Interviewer: The target is a bacterial carrier domain-containing protein, with this sequence: MNNIETKCVQLFSKIMGVPAKSIGDHSSPDTIEEWDSLLHVELIANLEKTFSIQISPEEGIELEDFKSIVSIVENKLH

The starting nanobody, numbered sequentially along its chain, is: QVQLQESGGGSVQAGGSLKLSCAASGRTSRIFAMGWFRQAPGQDREFVATIPLSGVTYYADSVKGRFTISRDNAKNTGYLQMNSLKPEDTAVYYCAAGRGNRARGVSEVHYWGQGTQVTVSS

Designer: All the structures and outcomes here are computed, and none has been measured in an experiment.

Interviewer: What does Arg30→Leu do in the binder's CDR1?

Designer: It gives a predicted gain and becomes the parent. Arg30 forms a salt bridge with target Glu33 and hydrogen bonds to the backbone of target Pro29, Glu33 and Trp35, whereas leucine only grazes Glu33 and Asp36. Binder Arg99 gives up its salt bridge with target Asp30 and takes over the Glu33 and Trp35 backbone bonds. Perhaps this loop is better served by one arginine than by two competing for it.

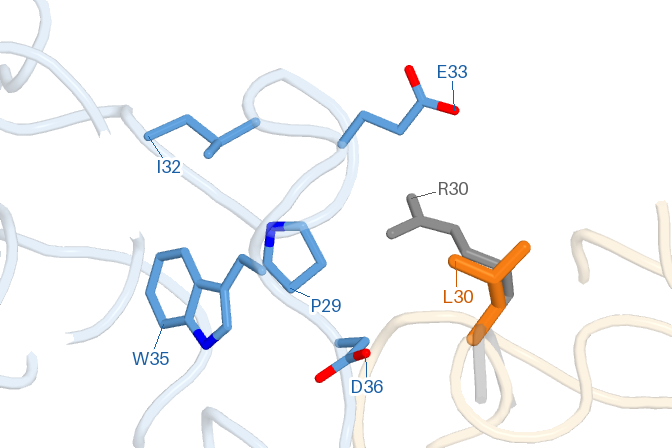
Arg30→Leu near target Pro29, Glu33, Trp35 and Asp36, with the old side chain gray, the new one orange and target residues blue. The close-ups each come from a single predicted structure, whose polar contacts are dashed; the description keeps to bonds found in a majority of the models.

Interviewer: And Ser29→Asn, next door?

Designer: Computed binding is about the same, so the parent stays. Asparagine keeps serine's packing against target Asp36 and Leu38 and its backbone bonds with Ser37. The hydrogen bond to Asp36 goes, as does binder Ile31's bond to Ser37, so neither seems essential here.

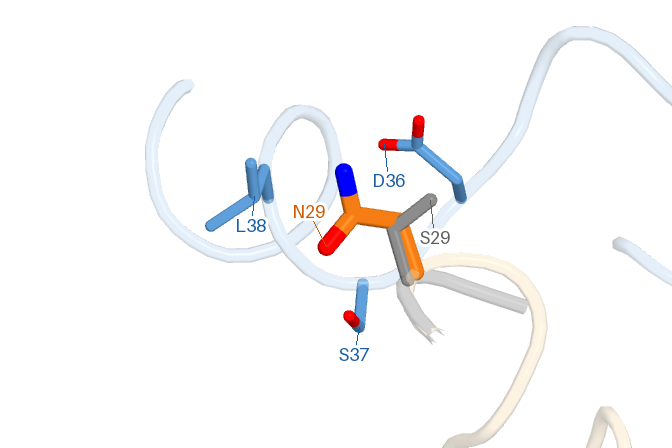
Ser29→Asn beside target Asp36, Ser37 and Leu38.

Interviewer: What about Val56→Ile in CDR2, with Gly100→Trp and Arg102→Lys in CDR3?

Designer: That mutant is a poorer predicted binder and is dropped. In the parent, Val56 rests against target Pro57, Glu58 and Ile61, while Gly100 brushes target Glu64 and Arg102 lies against it. The mutant cannot be placed reliably on the target, so its contacts offer no explanation and no one substitution can be blamed.

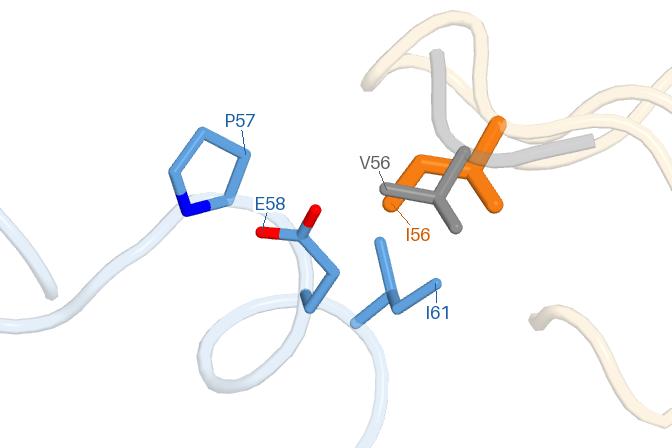
Val56→Ile with target Pro57, Glu58 and Ile61.

Interviewer: How does Gly100→Gln fare by itself?

Designer: There is no clear predicted change, and glycine stays. Glutamine reaches target Asp30 with a hydrogen bond that glycine cannot offer, but binder Arg99 loses its bond to the target's Glu33 backbone. The two effects may cancel.

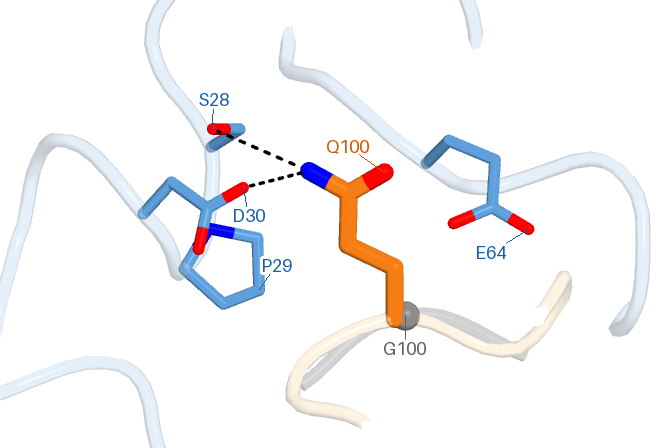
Gly100→Gln near target Asp30 and Glu64.

Interviewer: What happens with Asn101→Gln, also in CDR3?

Designer: Computed binding goes up, and this is the new parent. Asparagine lies against target Ile61 and makes a backbone hydrogen bond to Glu64. Glutamine trades that bond for one to target His40, and rests against both Ile61 and Glu64. Its extra methylene probably lets the same neutral amide reach the histidine.

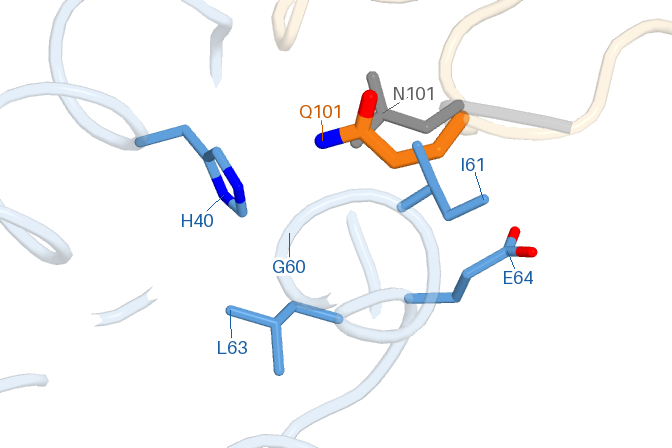
Asn101→Gln among target His40, Ile61 and Glu64.

Interviewer: Suppose Ser29→Thr, Gly100→Arg and Ala103→Ile come together?

Designer: They make a better predicted binder, and all three are carried forward. Threonine retains serine's hydroxyl and its contacts with target Asp36, Ser37 and Leu38. Arg100 forms salt bridges with target Asp30 and Glu64, where glycine offered almost nothing, and binder Gln101 adds a bond to the target's Gly60 backbone. Position 103 has no lasting contact before or after. Pairing arginine with those acids is a plausible source of the gain, but it is not isolated.

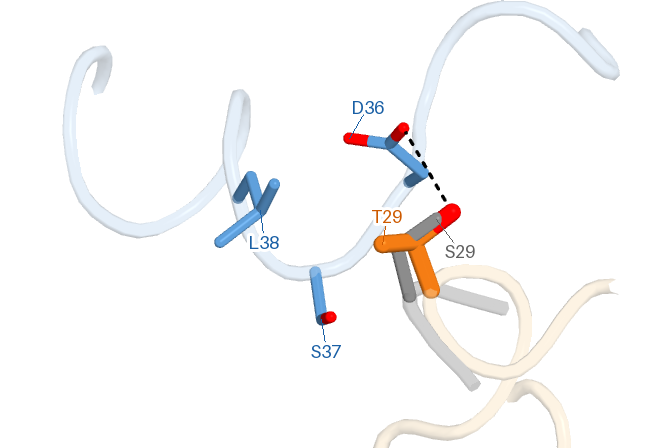
Ser29→Thr beside target Asp36, Ser37 and Leu38.

Interviewer: What do Pro52→Ala and Tyr58→Phe do in CDR2?

Designer: The pair brings a predicted gain and joins the parent. Alanine gives up most of proline's contact with target Ile61, while phenylalanine settles against that residue, which tyrosine did not steadily reach in the parent. Binder Gln101 exchanges its bond to target Gly60 for packing and a backbone bond at Glu64, and binder Leu53 leaves target His40. A ring without a hydroxyl may suit the greasy isoleucine, though either substitution could be responsible.

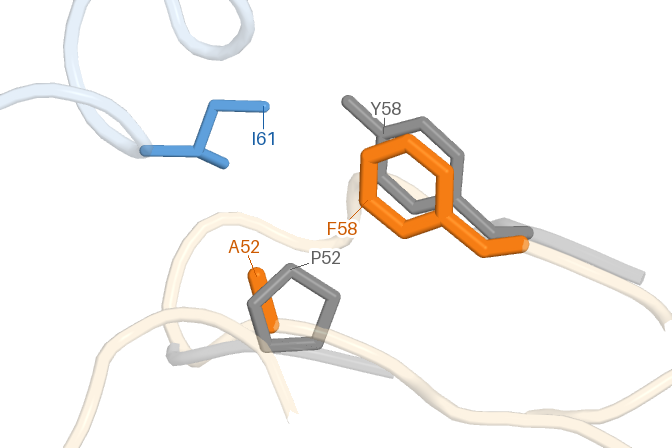
Pro52→Ala and Tyr58→Phe around target Ile61.

Interviewer: How about Leu30→Phe and Ile31→Val in CDR1, plus Ser54→Leu in CDR2?

Designer: Computed binding holds level, and none is kept. Phe30 makes fuller contact with target Glu33 than leucine does, but Val31 lacks isoleucine's backbone bond to target Ser37. Leu54 sits against target Pro57, as serine does. Elsewhere, binder Gln101 gains packing with target His40 and binder Leu53 loses it with Val41, so the exchanges may simply balance.

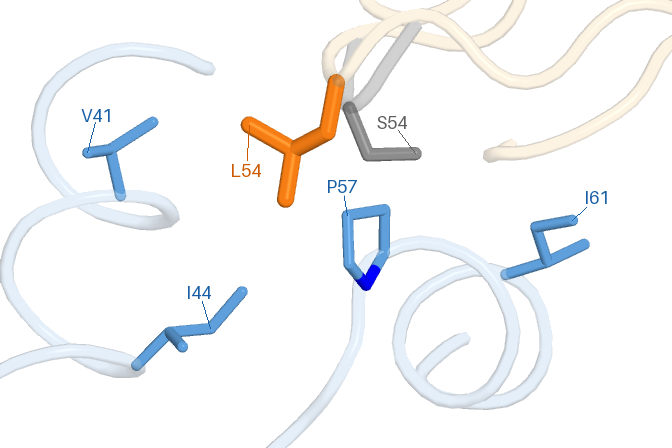
Ser54→Leu near target Val41, Ile44, Pro57 and Ile61.

Interviewer: And Thr29→Leu alone?

Designer: The predicted loss is large, so threonine stays. Its hydrogen bonds and packing along target Asp36, Ser37 and Leu38 vanish, and the binder shifts. Binder residues 30 and 31 move onto that stretch, while Arg27 loses target Glu33 and Phe32 loses target Pro29. Since serine, asparagine and threonine all fit, I infer that this spot at the start of a target helix needs a compact polar side chain.

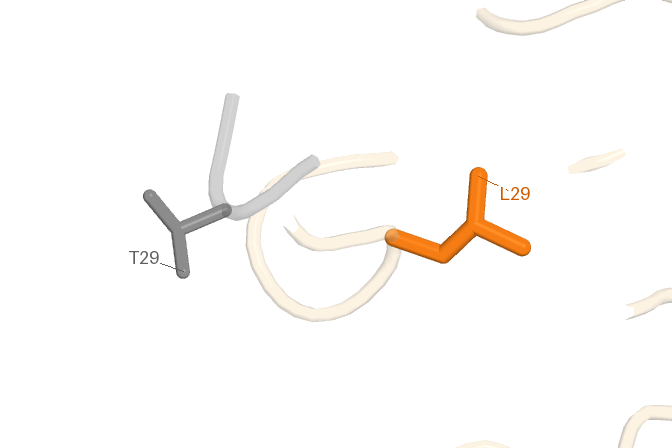
Thr29→Leu, with the old binder laid onto the new pose and no target residue close enough to draw.

Interviewer: What if Leu30→Phe and Ser54→Leu are combined with His110→Asp in CDR3?

Designer: It is neither a better nor a poorer predicted binder, and the parent stands. Phe30 again leans on target Glu33, and Leu54 preserves the contact with target Pro57. Asp110 replaces histidine's hydrogen bond to target Asp30 with a nearby like charge. That looks unfavorable, yet the combination shows no net cost.

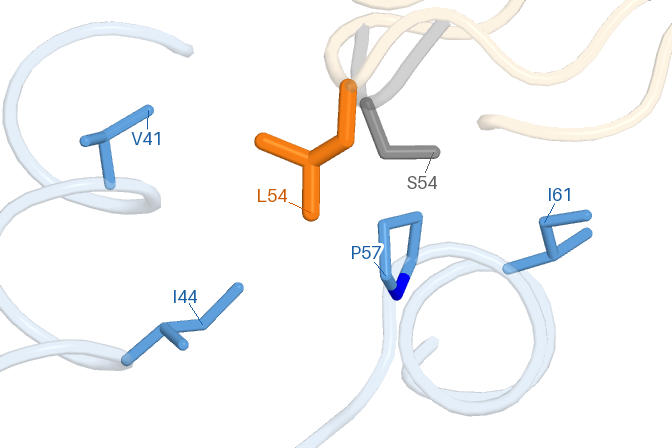
Ser54→Leu with target Pro57 and nearby Val41, Ile44 and Ile61.

Interviewer: What comes of Thr28→Ser and Phe32→Tyr in CDR1, with Ser54→Gly?

Designer: Computed binding goes down, and the mutant is set aside. Ser28 loses threonine's faint contact with target Ser37, and Gly54 hardly reaches target Pro57. Tyr32 keeps most of phenylalanine's packing, but hydrogen bonds to the backbone of target Trp35 and Asp36 in place of resting against Trp35. Binder Arg99 loses its own Trp35 bond and its packing with target Pro29, and His110 lets go of target Asp30. The new hydroxyl may displace Arg99, though the other substitutions could contribute.

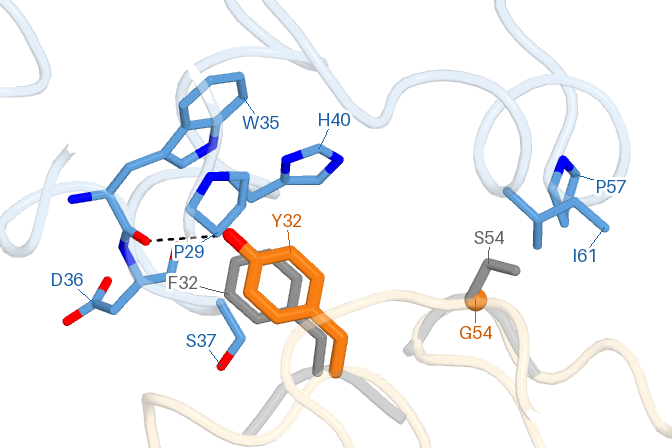
Phe32→Tyr and Ser54→Gly with target Pro29, Trp35, Asp36, Ser37, His40 and Pro57.

Interviewer: What about Arg27→Thr, Leu30→Ile and Ile31→Leu, all in CDR1?

Designer: This is a much poorer predicted binder and is not kept. Threonine cannot replace Arg27's salt bridge with target Glu33. The backbone bond to target Ser37 passes from binder position 31 to 30, and Thr29 loses its bond to target Asp36. Binder Arg104 gains a salt bridge with target Glu64, but Gln101 loses its backbone bond there. The loop seems to sit differently, and the cause cannot be pinned on one substitution.

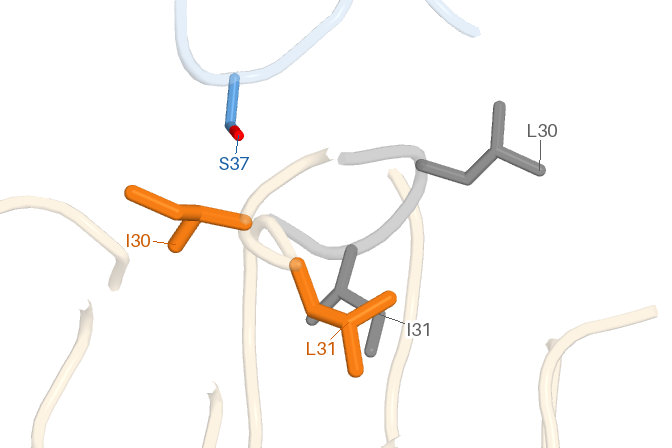
Leu30→Ile and Ile31→Leu near target Ser37, with the old binder laid onto the new pose.

Interviewer: And Ala52→Tyr together with Arg99→Trp and Arg102→Asn?

Designer: Computed binding falls sharply, so the parent is unchanged. Tyr52 gains contact with target Ile61, while Asn102 loses arginine's light touch on target Glu64. Trp99 lies against target Pro29 and Asp30 and bonds to Asp30, but lacks arginine's bonds to the Pro29 and Trp35 backbone. Binder Phe32 also loses target Trp35. Removing two positive charges beside an acidic surface may hurt, as may the added bulk.

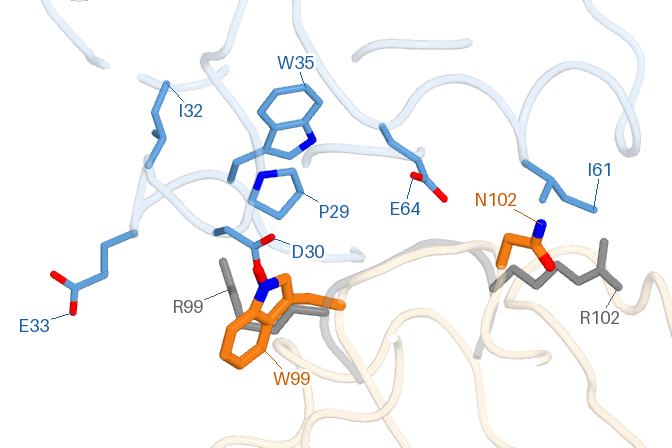
Arg99→Trp and Arg102→Asn with target Pro29, Asp30, Trp35 and Glu64.

Interviewer: What does Ser54→Leu do without other substitutions?

Designer: It gives no appreciable predicted gain or loss, and serine stays. Leucine skims target Val41, Ile44 and Pro57, whereas serine sits against Pro57. Binder Leu53 loses target Val41, and Arg100 its packing with Glu64. The larger side chain apparently finds no snug pocket.

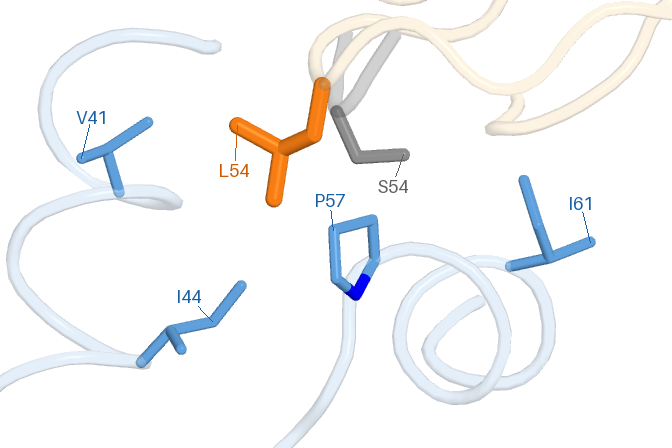
Ser54→Leu facing target Val41, Ile44 and Pro57.

Interviewer: How does Ser54→Gln with Phe58→Pro compare?

Designer: A predicted loss follows, and neither is retained. Glutamine maintains the contact with target Pro57, but proline loses phenylalanine's contact with target Ile61. Binder Gln101 swings from target Glu64 to the Gly60 backbone, and Arg27 loses its salt bridge with target Glu33. I suspect the proline, which removes the ring and can distort a strand, although it is not isolated.

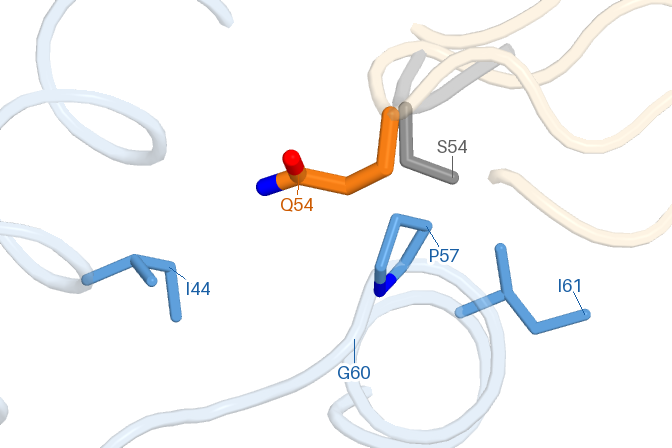
Ser54→Gln near target Ile44, Pro57, Gly60 and Ile61.

Interviewer: What about His110→Asp on its own?

Designer: Computed binding is essentially unchanged, and histidine remains. The hydrogen bond to target Asp30 again gives way to a like charge, and binder Arg100 loses its packing with target Glu64. The contacts do not explain why this is tolerated, but the histidine's bond appears dispensable.

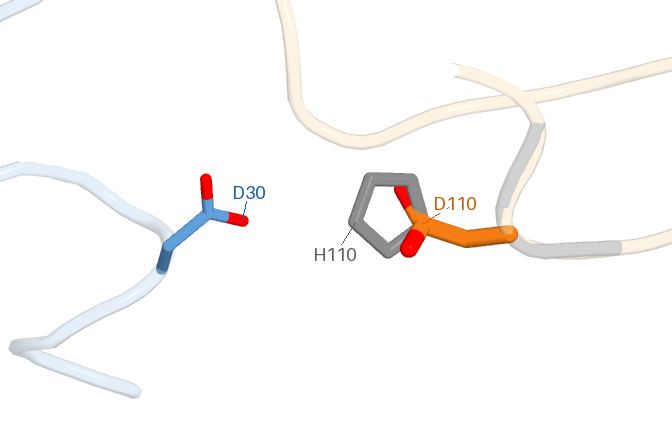
His110→Asp beside target Asp30.

Interviewer: And Gln101→Lys?

Designer: That makes a far poorer predicted binder, so glutamine stays. Lysine keeps the contacts with target Ile61 and Glu64, and adds a salt bridge to Glu64 and a bond to the Leu63 backbone. However, it only rests against target His40, where glutamine hydrogen bonds. Binder Leu53 and Arg100 also lose packing. Given the gain from asparagine to glutamine, this site probably favors a neutral amide that reaches His40, and may penalize a partly buried charge.

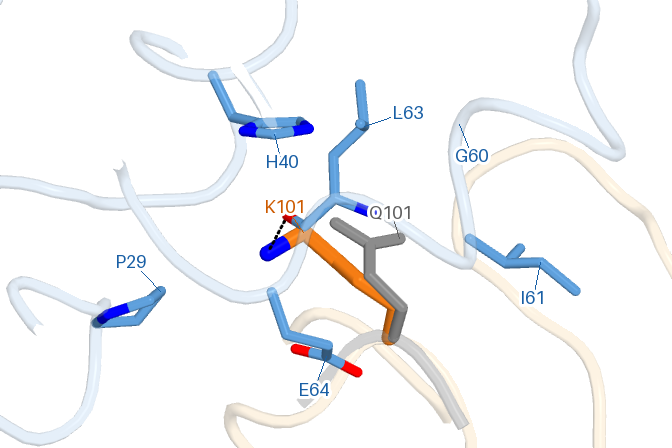
Gln101→Lys among target His40, Ile61, Leu63 and Glu64.

Interviewer: What is the effect of Phe32→Ser?

Designer: It causes a large predicted loss and is discarded. Phenylalanine nestles among target Pro29, Trp35, Asp36, Ser37 and His40, while serine only grazes Ser37. Binder Gln101 loses its bond to target His40, and Leu53 and Ser54 lose target Val41 and Pro57. New contacts from binder Arg99 and Arg100 do not compensate. The ring seems to fill a central hollow and steady the other loops.

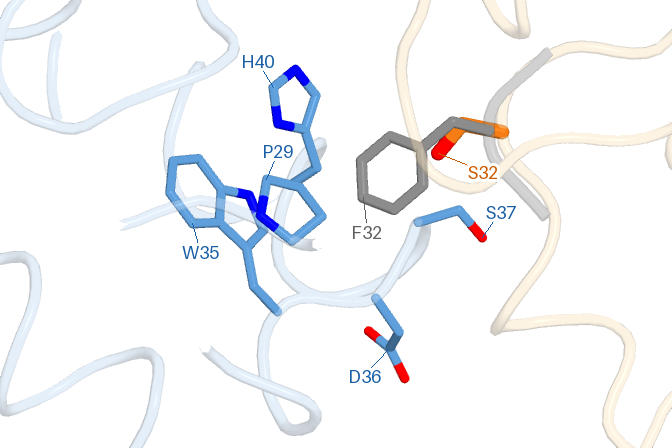
Phe32→Ser among target Pro29, Trp35, Asp36, Ser37 and His40.

Interviewer: How does Ser54→Glu fare?

Designer: Computed binding stays about where it is, and serine is kept. Glutamate makes only glancing contact with target Pro57, and binder Leu53 loses target Val41. With leucine also tolerated, position 54 looks like a permissive edge of the interface.

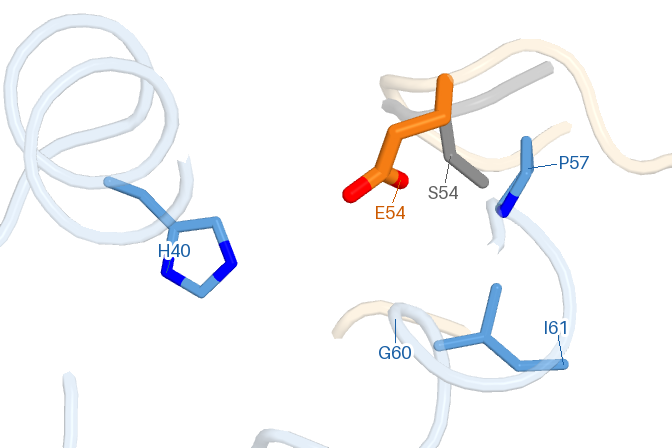
Ser54→Glu near target His40, Pro57, Gly60 and Ile61.

Interviewer: Which design is best overall?

Designer: The parent carrying Ser29→Thr, Arg30→Leu, Pro52→Ala, Tyr58→Phe, Gly100→Arg, Asn101→Gln and Ala103→Ile. It is a far better predicted binder than the start, and its interface is modelled with confidence.

Its sequence is: QVQLQESGGGSVQAGGSLKLSCAASGRTTLIFAMGWFRQAPGQDREFVATIALSGVTFYADSVKGRFTISRDNAKNTGYLQMNSLKPEDTAVYYCAAGRRQRIRGVSEVHYWGQGTQVTVSS

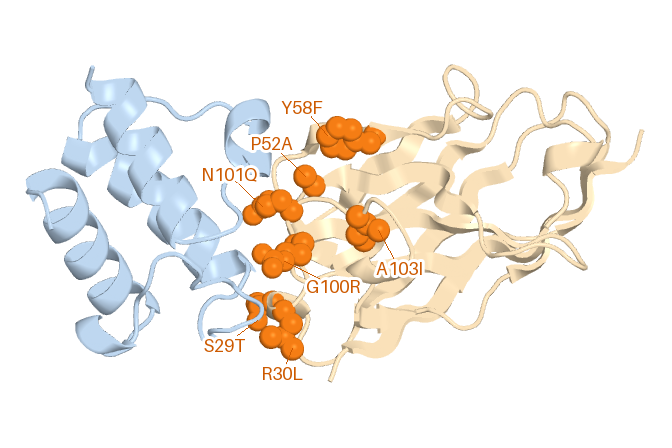
The whole final complex, with the target pale blue, the binder pale orange and side chains that differ from the start as orange spheres.

Interviewer: So what does this target want from a binder?

Designer: Most clearly, the predictions favor a compact polar residue at binder position 29 against target Asp36 to Leu38, phenylalanine at 32 between target Pro29 and His40, and glutamine at 101 reaching His40. Leucine, serine and lysine at those respective positions each bring a large predicted loss. At binder position 30, leucine is favored over arginine.

With less certainty, because the evidence comes from combined substitutions, they favor binder arginines at 27, 99 and 100, facing target Glu33, the Pro29 and Trp35 backbone, and Asp30 and Glu64, respectively. They also favor nonpolar cover for target Ile61 from binder Val56 and Phe58, while tyrosine at 32 and proline at 58 warrant caution. Binder positions 54 and 110 tolerate change without predicted benefit. Above all, the predictions favor preserving the fit around target Ser37 and His40, even over an added salt bridge.